# A helical minibinder against a PilZ domain-containing protein

The starting design is a 63-residue minibinder that lays its second helix across the strands of a PilZ domain-containing protein from Pseudomonadota, while its first helix meets a loop.

Target sequence: MKDTHRIEPREQVTLSLQLIGGGSGVIRDISASGLYFETDSEQQVGSLIDFEIELDTPGGPMKFKAQGQIVRIEPQGGRAGVGVKLLASRLVPVE

Starting binder: SPIKDELKSLRSLYERVKEELRRARRREKGGEKEKDEETGRLEVLIFLLEHLIEQLEKEAEED

This is the structural model for those sequences.
């Protein structure tokens, strides 16, 4: 039972993602296709999105800035679950 | 040299995060509770660092 990575709820992941065009999401998991997050914002497969994630690291607070392409959308109880393939990205210190 | 310095820093951070993840997983393996919030964040961070390192390695190899 200890190695379940599909069925178990993932409500304990609270890492937020900020969309540059407006809106936000909550990162739920990582997959072979990239990041998976839930959002109230409308999204379309094939679209490019720019986003930021603030990360606590052993080296201090950092900001992950990236562009990704949406490759999958799933309905999630009135929200969209979105799979994103990472393209260009950078990691910078939070100022 | 700046690209190689950045790679060295990212690889060092990556190794530190991997060690933290191993420690977090040992706590879960001890059966104390369900998956910790910290473990999930560390797993995302590992994924992001792997992506960044791969990206810079390709840039350093151009031409």
């Amino acid at each position: 039972m200890k190695d379940t990575h599909r069925i178990e709820p993932r409500e304990q992941v609270t890492l937020s993602l900020q969309l540059i065009g407006g809106g936000s999401g909550v990162i739920r998991d990582i997959s072979a296709s990239g990041l998976y997050f839930e959002t109230d914002s409308e999204q379309q497969v094939g679209s490019l999105i720019d986003f930021e994630i603030e990360l606590d690291t052993p080296g201090g607070p950092m900001k992950f800035k990236a562009q990704g392409q949406i490759v999958r959308i799933e309905p999630q109880g009135g929200r969209a679950g979105v799979g994103v393939k990472l393209l260009a990205s950078r990691l910078v210190p939070v100022e | 040299s700046p690209i190689k310095d950045e790679l060295k820093s990212l690889r060092s951070l990556y190794e530190r995060v991997k060690e933290e993840l191993r420690r977090a997983r040992r706590r879960e393996k001890g059966g104390e509770k369900e998956k910790d919030e910290e473990t999930g964040r560390l797993e995302v961070l590992i994924f992001l660092l792997e992506h960044l390192i791969e990206q810079l390695e390709k840039e350093a190899e151009e031409d």

On helix 2, binder Val44, Phe47, Leu48 and Leu52 cover a largely hydrophobic surface, and binder His51 and Gln55 hydrogen-bond to the target strand carrying Leu87 and Ser89. On helix 1, binder Leu13, Arg16 and Val17 gather around target Pro58.

All structures and effects here are computed predictions, and real binding may differ. Each design edits the baseline, the best binder so far, which is initially the starting design.

## Helix 2 and the neighboring loop

L48V+H51N+Q55Y seems to diminish predicted affinity sharply. In the baseline, binder Leu48 rests on target Leu55 and Phe64, while binder His51 and Gln55 hydrogen-bond to the nearby strand. Shorter side chains at 48 and 51 may fail to reach their partners, but the design cannot be placed reliably enough to tell.

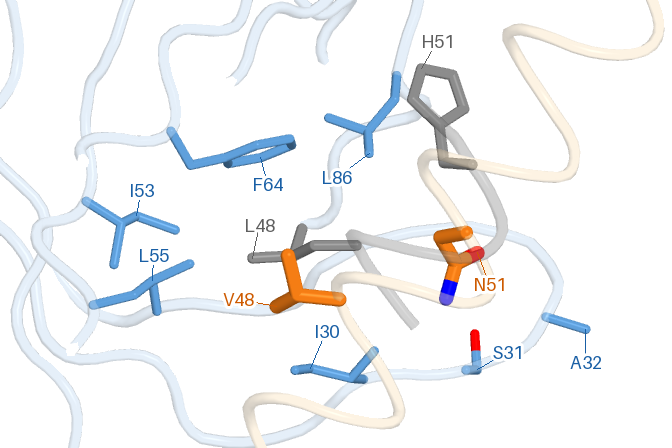
L48V and H51N near target Leu55, Phe64 and Leu86, with old side chains gray, new ones orange and target residues blue. The close-ups each come from a single predicted structure, whose polar contacts are dashed; the discussion ignores those that don't recur across predictions.

Expected effect on affinity, E34R+R41A+Q55R: strongly detrimental. Of the replaced binder residues, only Gln55 has a steady contact, a hydrogen bond to the backbone of target Ser89. Losing it could matter, as could the rearranged charges, but no trustworthy complex emerges.

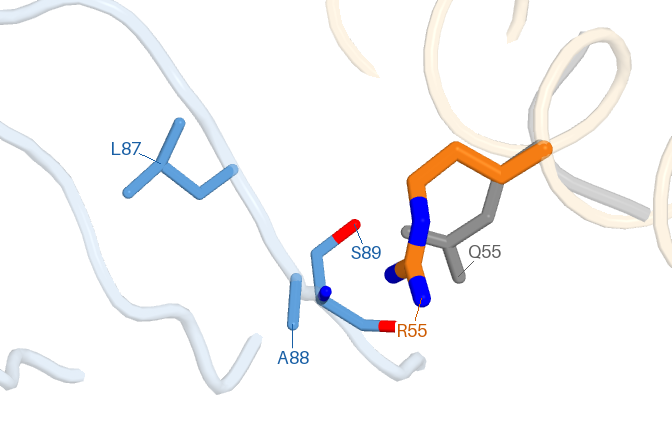
Q55R overlaid on the baseline pose, beside target Leu87, Ala88 and Ser89.

Our model estimates that L45R+L48Q greatly diminishes binding. Binder Leu45 normally lies against target Thr57, and binder Leu48 against hydrophobic side chains. The new placement is uncertain, though burying charged or polar groups here would probably cost them favorable interactions with water.

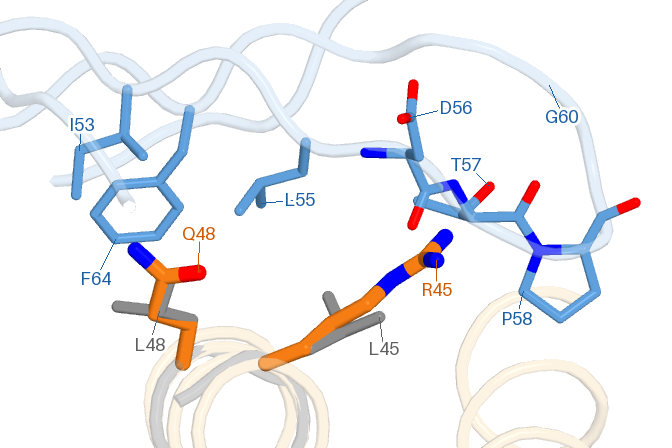
L45R and L48Q overlaid on the baseline pose, near target Leu55, Thr57 and Phe64.

V17A+R41L appears to lower modelled affinity severely. Alanine trims binder Val17, which touches target Pro58, and leucine replaces an arginine with no steady partner. Reduced loop packing is plausible, but without a dependable structure neither edit can be singled out.

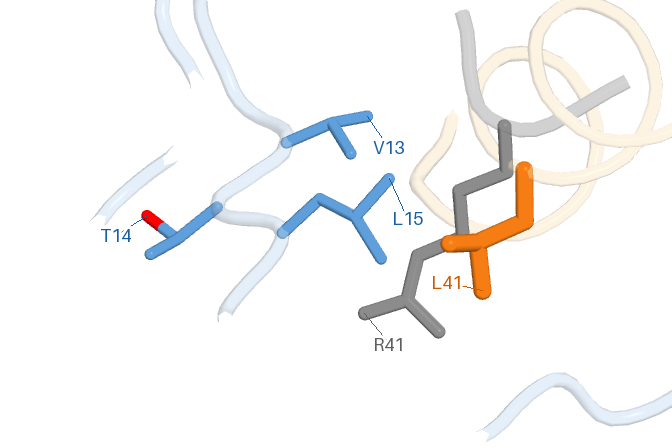
R41L near target Val13, Thr14 and Leu15.

The predicted effect of R16E+L48Y on affinity is very detrimental. Binder Arg16 donates a hydrogen bond to the backbone of target Pro58, which glutamate cannot do, and tyrosine may crowd target Leu55 and Phe64. Both explanations are tentative because the binding mode is unresolved.

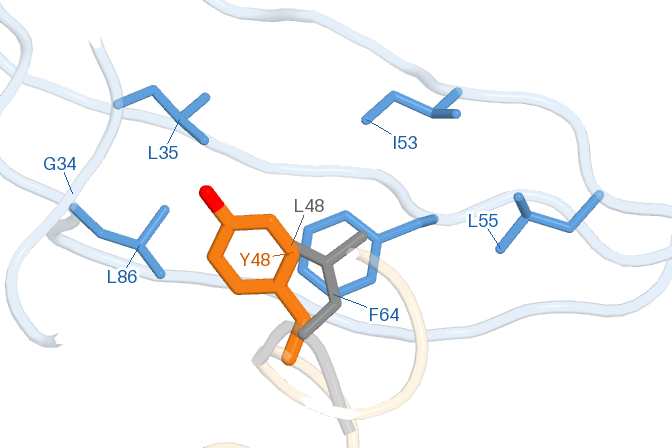
L48Y among target Ile53, Leu55 and Phe64.

Our model estimates that L48V+L52F+Q55F weakens binding considerably. Both original leucines touch target Phe64, so shrinking one and enlarging the other may spoil their joint fit. Phenylalanine also cannot keep binder Gln55's hydrogen bond. No convincing arrangement is found for this design.

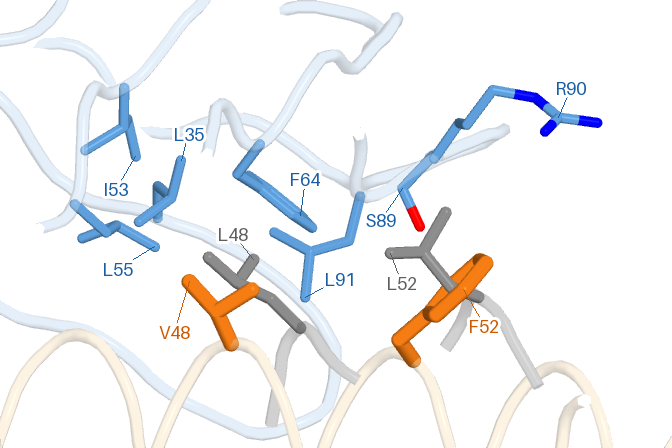
L48V and L52F around target Phe64, Ser89 and Leu91.

V17F+F47L+L48I seems to cut computed affinity steeply. The original residues meet target Pro58, the Ile30 and Leu35 patch, and Phe64, respectively. All the replacements are hydrophobic, suggesting that shape matters too, although their contacts cannot be assigned.

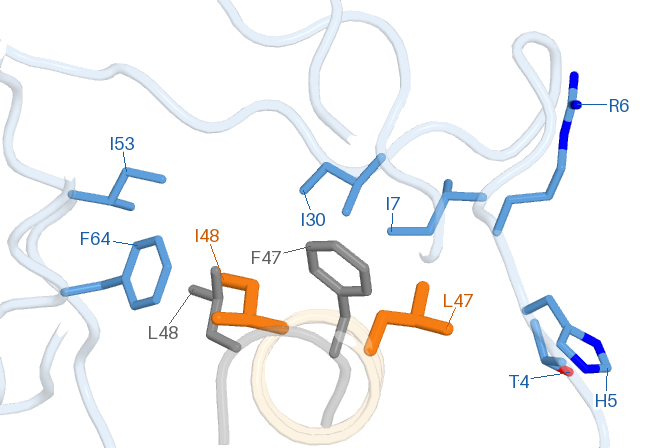
F47L and L48I with target Ile7, Ile30, Ile53 and Phe64.

Expected effect on affinity, R16L+R41S+Q55T: detrimental. Binder Leu16 still meets target Pro58, without the hydrogen bond, binder Ser41 grazes target Leu15, and binder Thr55 has no lasting partner. Binder Leu48 also leaves target Leu55, and binder His51 loses its bond to target Leu87, suggesting that helix 2 sits more loosely.

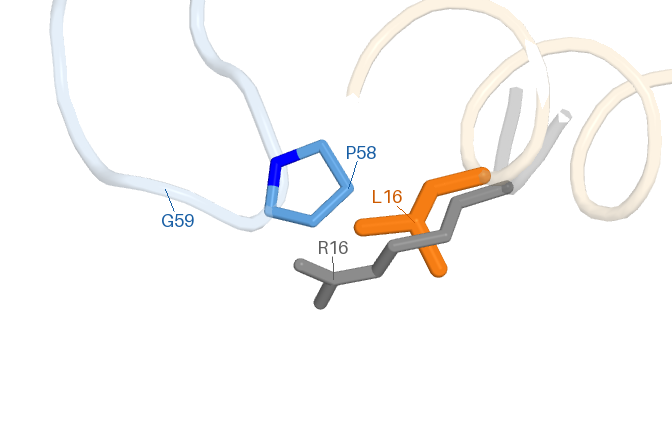
R16L beside target Pro58 and Gly59.

Our model estimates that L10V+F47Y+L48H substantially reduces binding. Binder Leu10 only brushes target Leu91, whereas binder Phe47 and Leu48 cover hydrophobic strand residues. Adding polar groups there is a likely cost, though the resulting geometry is unclear.

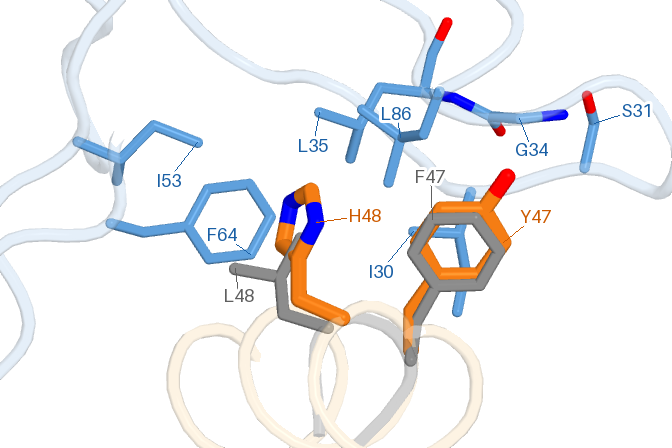
F47Y and L48H overlaid on the baseline pose, near target Ile30, Leu35 and Phe64.

## The rim and the hydrophobic patch

E34N+E37K seems to leave predicted affinity about intact, and the baseline stays. Binder position 34 has no steady contact either way. Binder Lys37 gives up glutamate's hydrogen bond to target Thr14 and leans on target Glu11, so that bond appears replaceable.

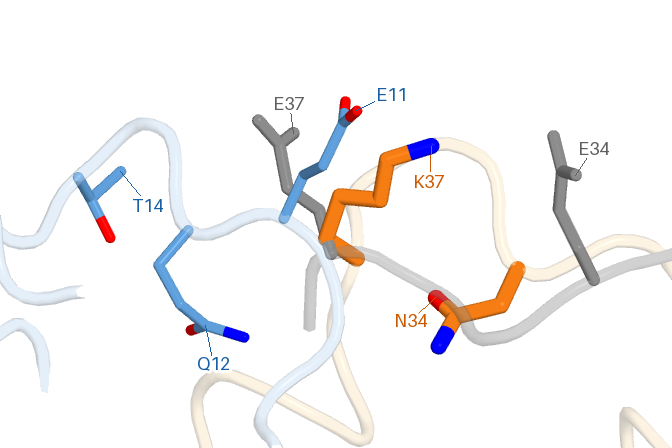
E34N and E37K with target Glu11, Gln12 and Thr14.

The modelled effect of L13Y+E20W+Q55N on affinity is detrimental. The binder shifts: its Tyr13 meets target Met62 and Leu91 in place of Thr57 and Pro58, its Trp20 covers that loop, and its Asn55 bonds to the backbone of target Leu87 instead of Ser89. Binder Arg16 and Val17 lose target Pro58, so the large rings may displace useful contacts.

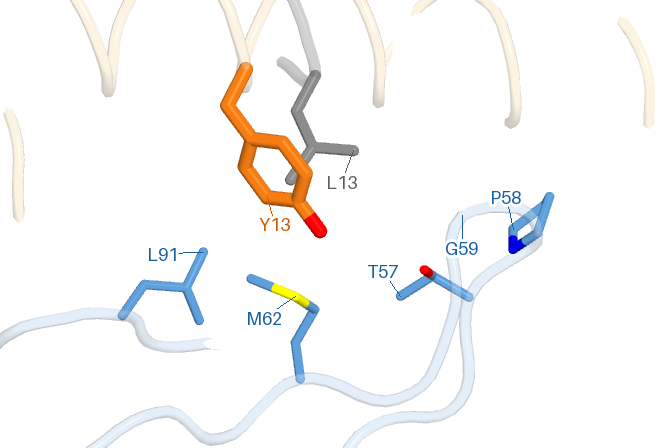
L13Y near target Thr57, Pro58, Met62 and Leu91.

Our model estimates that K35V+F47L hardly changes binding, and the edits are not kept. Binder position 35 stays unengaged. Binder Leu47 retains target Ile30 but trades target Gly34, Leu35 and Leu86 for Ile7 and Ser31, while binder Leu48 also reaches Ile30. This repacking may compensate for the missing ring.

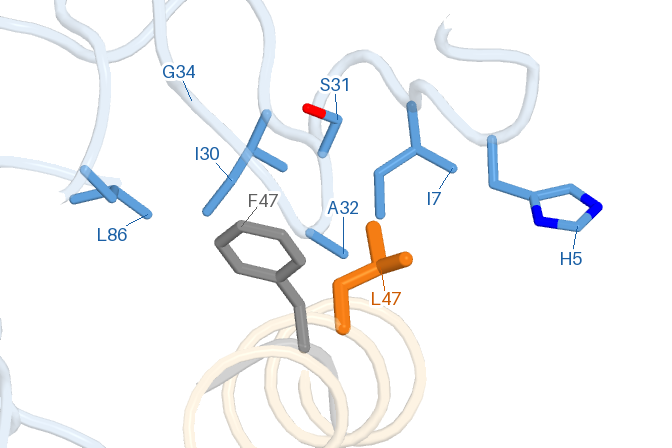
F47L among target Ile7, Ile30, Ser31 and Leu86.

## The target strand around Ser89

L10V+L49K appears to diminish predicted affinity drastically. Both binder leucines only skim target Leu91, and the design has no reliable placement, so the contacts do not explain the loss. These residues might help hold the binder's own helices together.

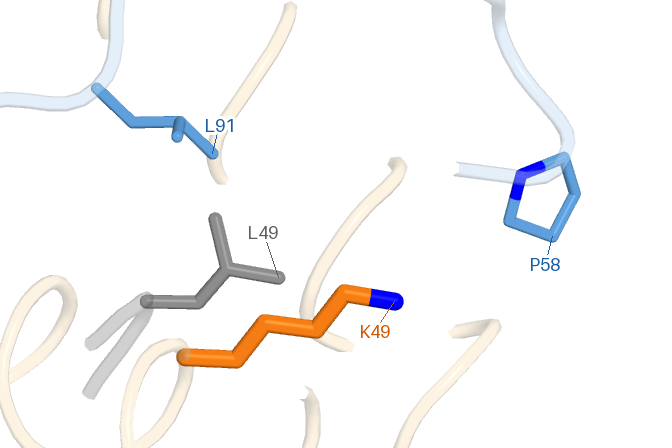
L49K with target Pro58 and Leu91.

Expected effect on affinity, L52H+Q55Y: strongly beneficial, making this design the baseline. Binder His52 gives up leucine's contacts with target Phe64 and Leu91, stays against target Arg90, and hydrogen-bonds to both the backbone and side chain of target Ser89. Binder Tyr55 rests on target Ala88 instead of bonding to Ser89. Binder Leu48 and His51 gain packing against target Ile53 and Leu87, respectively.

Histidine plausibly satisfies the strand's polar groups, freeing position 55 to cover a small hydrophobic side chain. Q55Y also appears in the poorly performing L48V+H51N+Q55Y, so it is no guarantee of improvement, and the credit belongs to the pair.

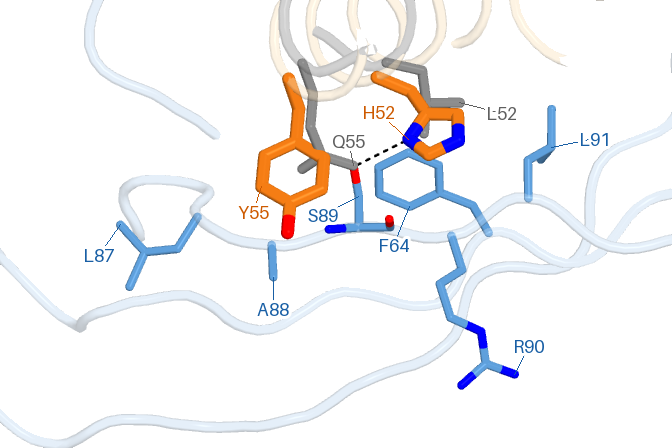
L52H and Q55Y along target Ala88, Ser89 and Arg90.

## The target's Leu55 to Pro58 stretch

Our model estimates that E15R+R16K+L45I boosts binding, and these edits join the baseline. Binder Arg15, like the glutamate before it, has no steady partner. Binder Lys16 stays on target Pro58 without arginine's hydrogen bond, and binder Glu20 now settles against that proline too. Binder Ile45 keeps the baseline's contact with target Leu55 but releases target Thr57. A better fit around the loop is possible, though no edit is isolated.

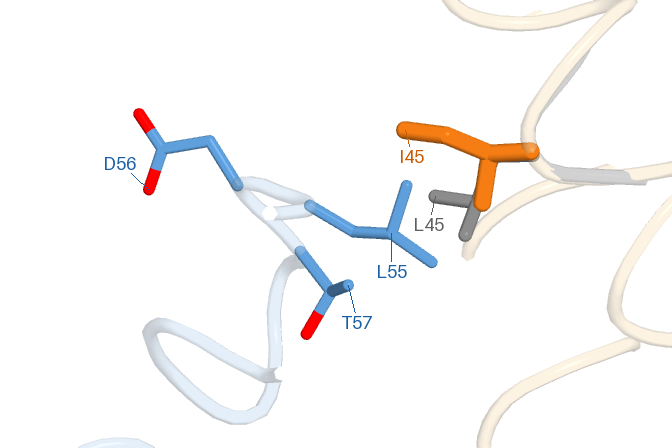
L45I beside target Leu55, Asp56 and Thr57.

## The target surface around Ile30 and Leu15

F47A+E54H seems to reduce computed affinity greatly. Binder Ala47 reaches only target Ile30, abandoning target Gly34, Leu35 and Leu86. Binder Leu48 picks up Ile30, but binder Glu20 loses target Pro58. Since binder position 54 has no stable contact before or after, the uncovered hydrophobic patch is the likelier cause.

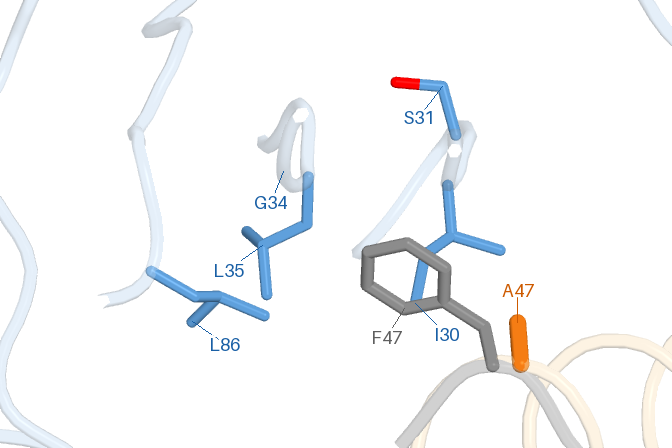
F47A facing target Ile30, Gly34, Leu35 and Leu86.

Predicted effect on affinity, G40K+V44D+F47A: severely detrimental. Binder Lys40, like glycine, makes only glancing contact. Binder Asp44 keeps target Leu15 but loses target Ile27, meeting target Val13 and bonding to the backbone of Thr14. The binder shifts, its Ala47 moving to target Glu11 and its Lys16 and Val17 leaving target Pro58. New contacts from binder Glu6 to target Arg90 and Leu91 apparently cannot offset a lost ring and a charge on hydrophobic surface.

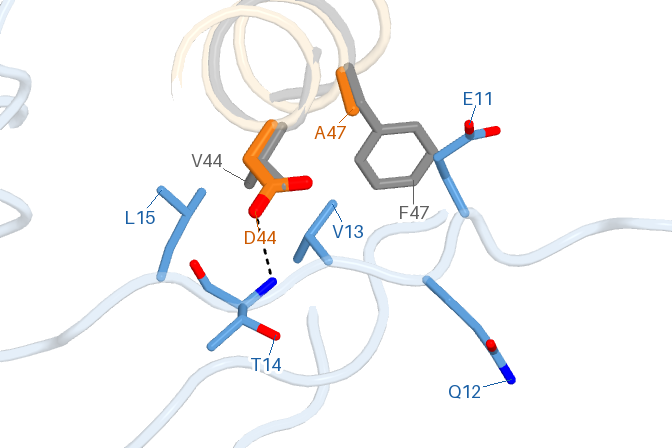
V44D and F47A near target Glu11, Thr14 and Leu15, with the old binder overlaid on the new pose.

## The whole interface

The best design carries E15R+R16K+L45I+L52H+Q55Y. It is predicted to bind far better than the start, with a confidently modelled interface.

Final binder: SPIKDELKSLRSLYRKVKEELRRARRREKGGEKEKDEETGRLEVIIFLLEHHIEYLEKEAEED

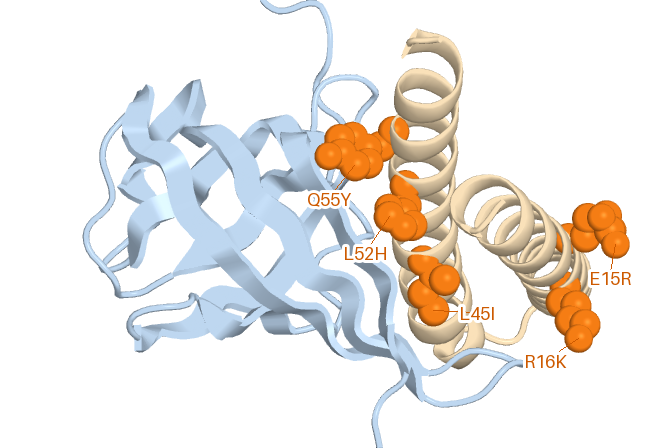
The final complex, with the target pale blue, the binder pale orange and side chains that differ from the start as orange spheres.

The predictions favor a hydrophobic center on helix 2: binder Val44 against target Leu15 and Ile27, binder Ile45 against target Leu55, and binder Leu48 against target Ile53, Leu55 and Phe64. Every design replacing Leu48 fares much worse, though always alongside other edits. Binder position 47 appears to need hydrophobic bulk over target Ile30, with leucine tolerated and alanine disfavored.

Along the target's Leu87 to Ser89 strand, the predictions favor hydrogen-bonding histidines at binder positions 51 and 52, together with tyrosine at 55. At the target's Thr57 and Pro58, they favor packing from binder Leu13, Lys16, Val17 and Glu20, while binder positions 34, 35 and 37 look permissive. They argue against charge in the hydrophobic center, large rings added together at binder positions 13 and 20, and assuming that lightly contacting leucines are free to change.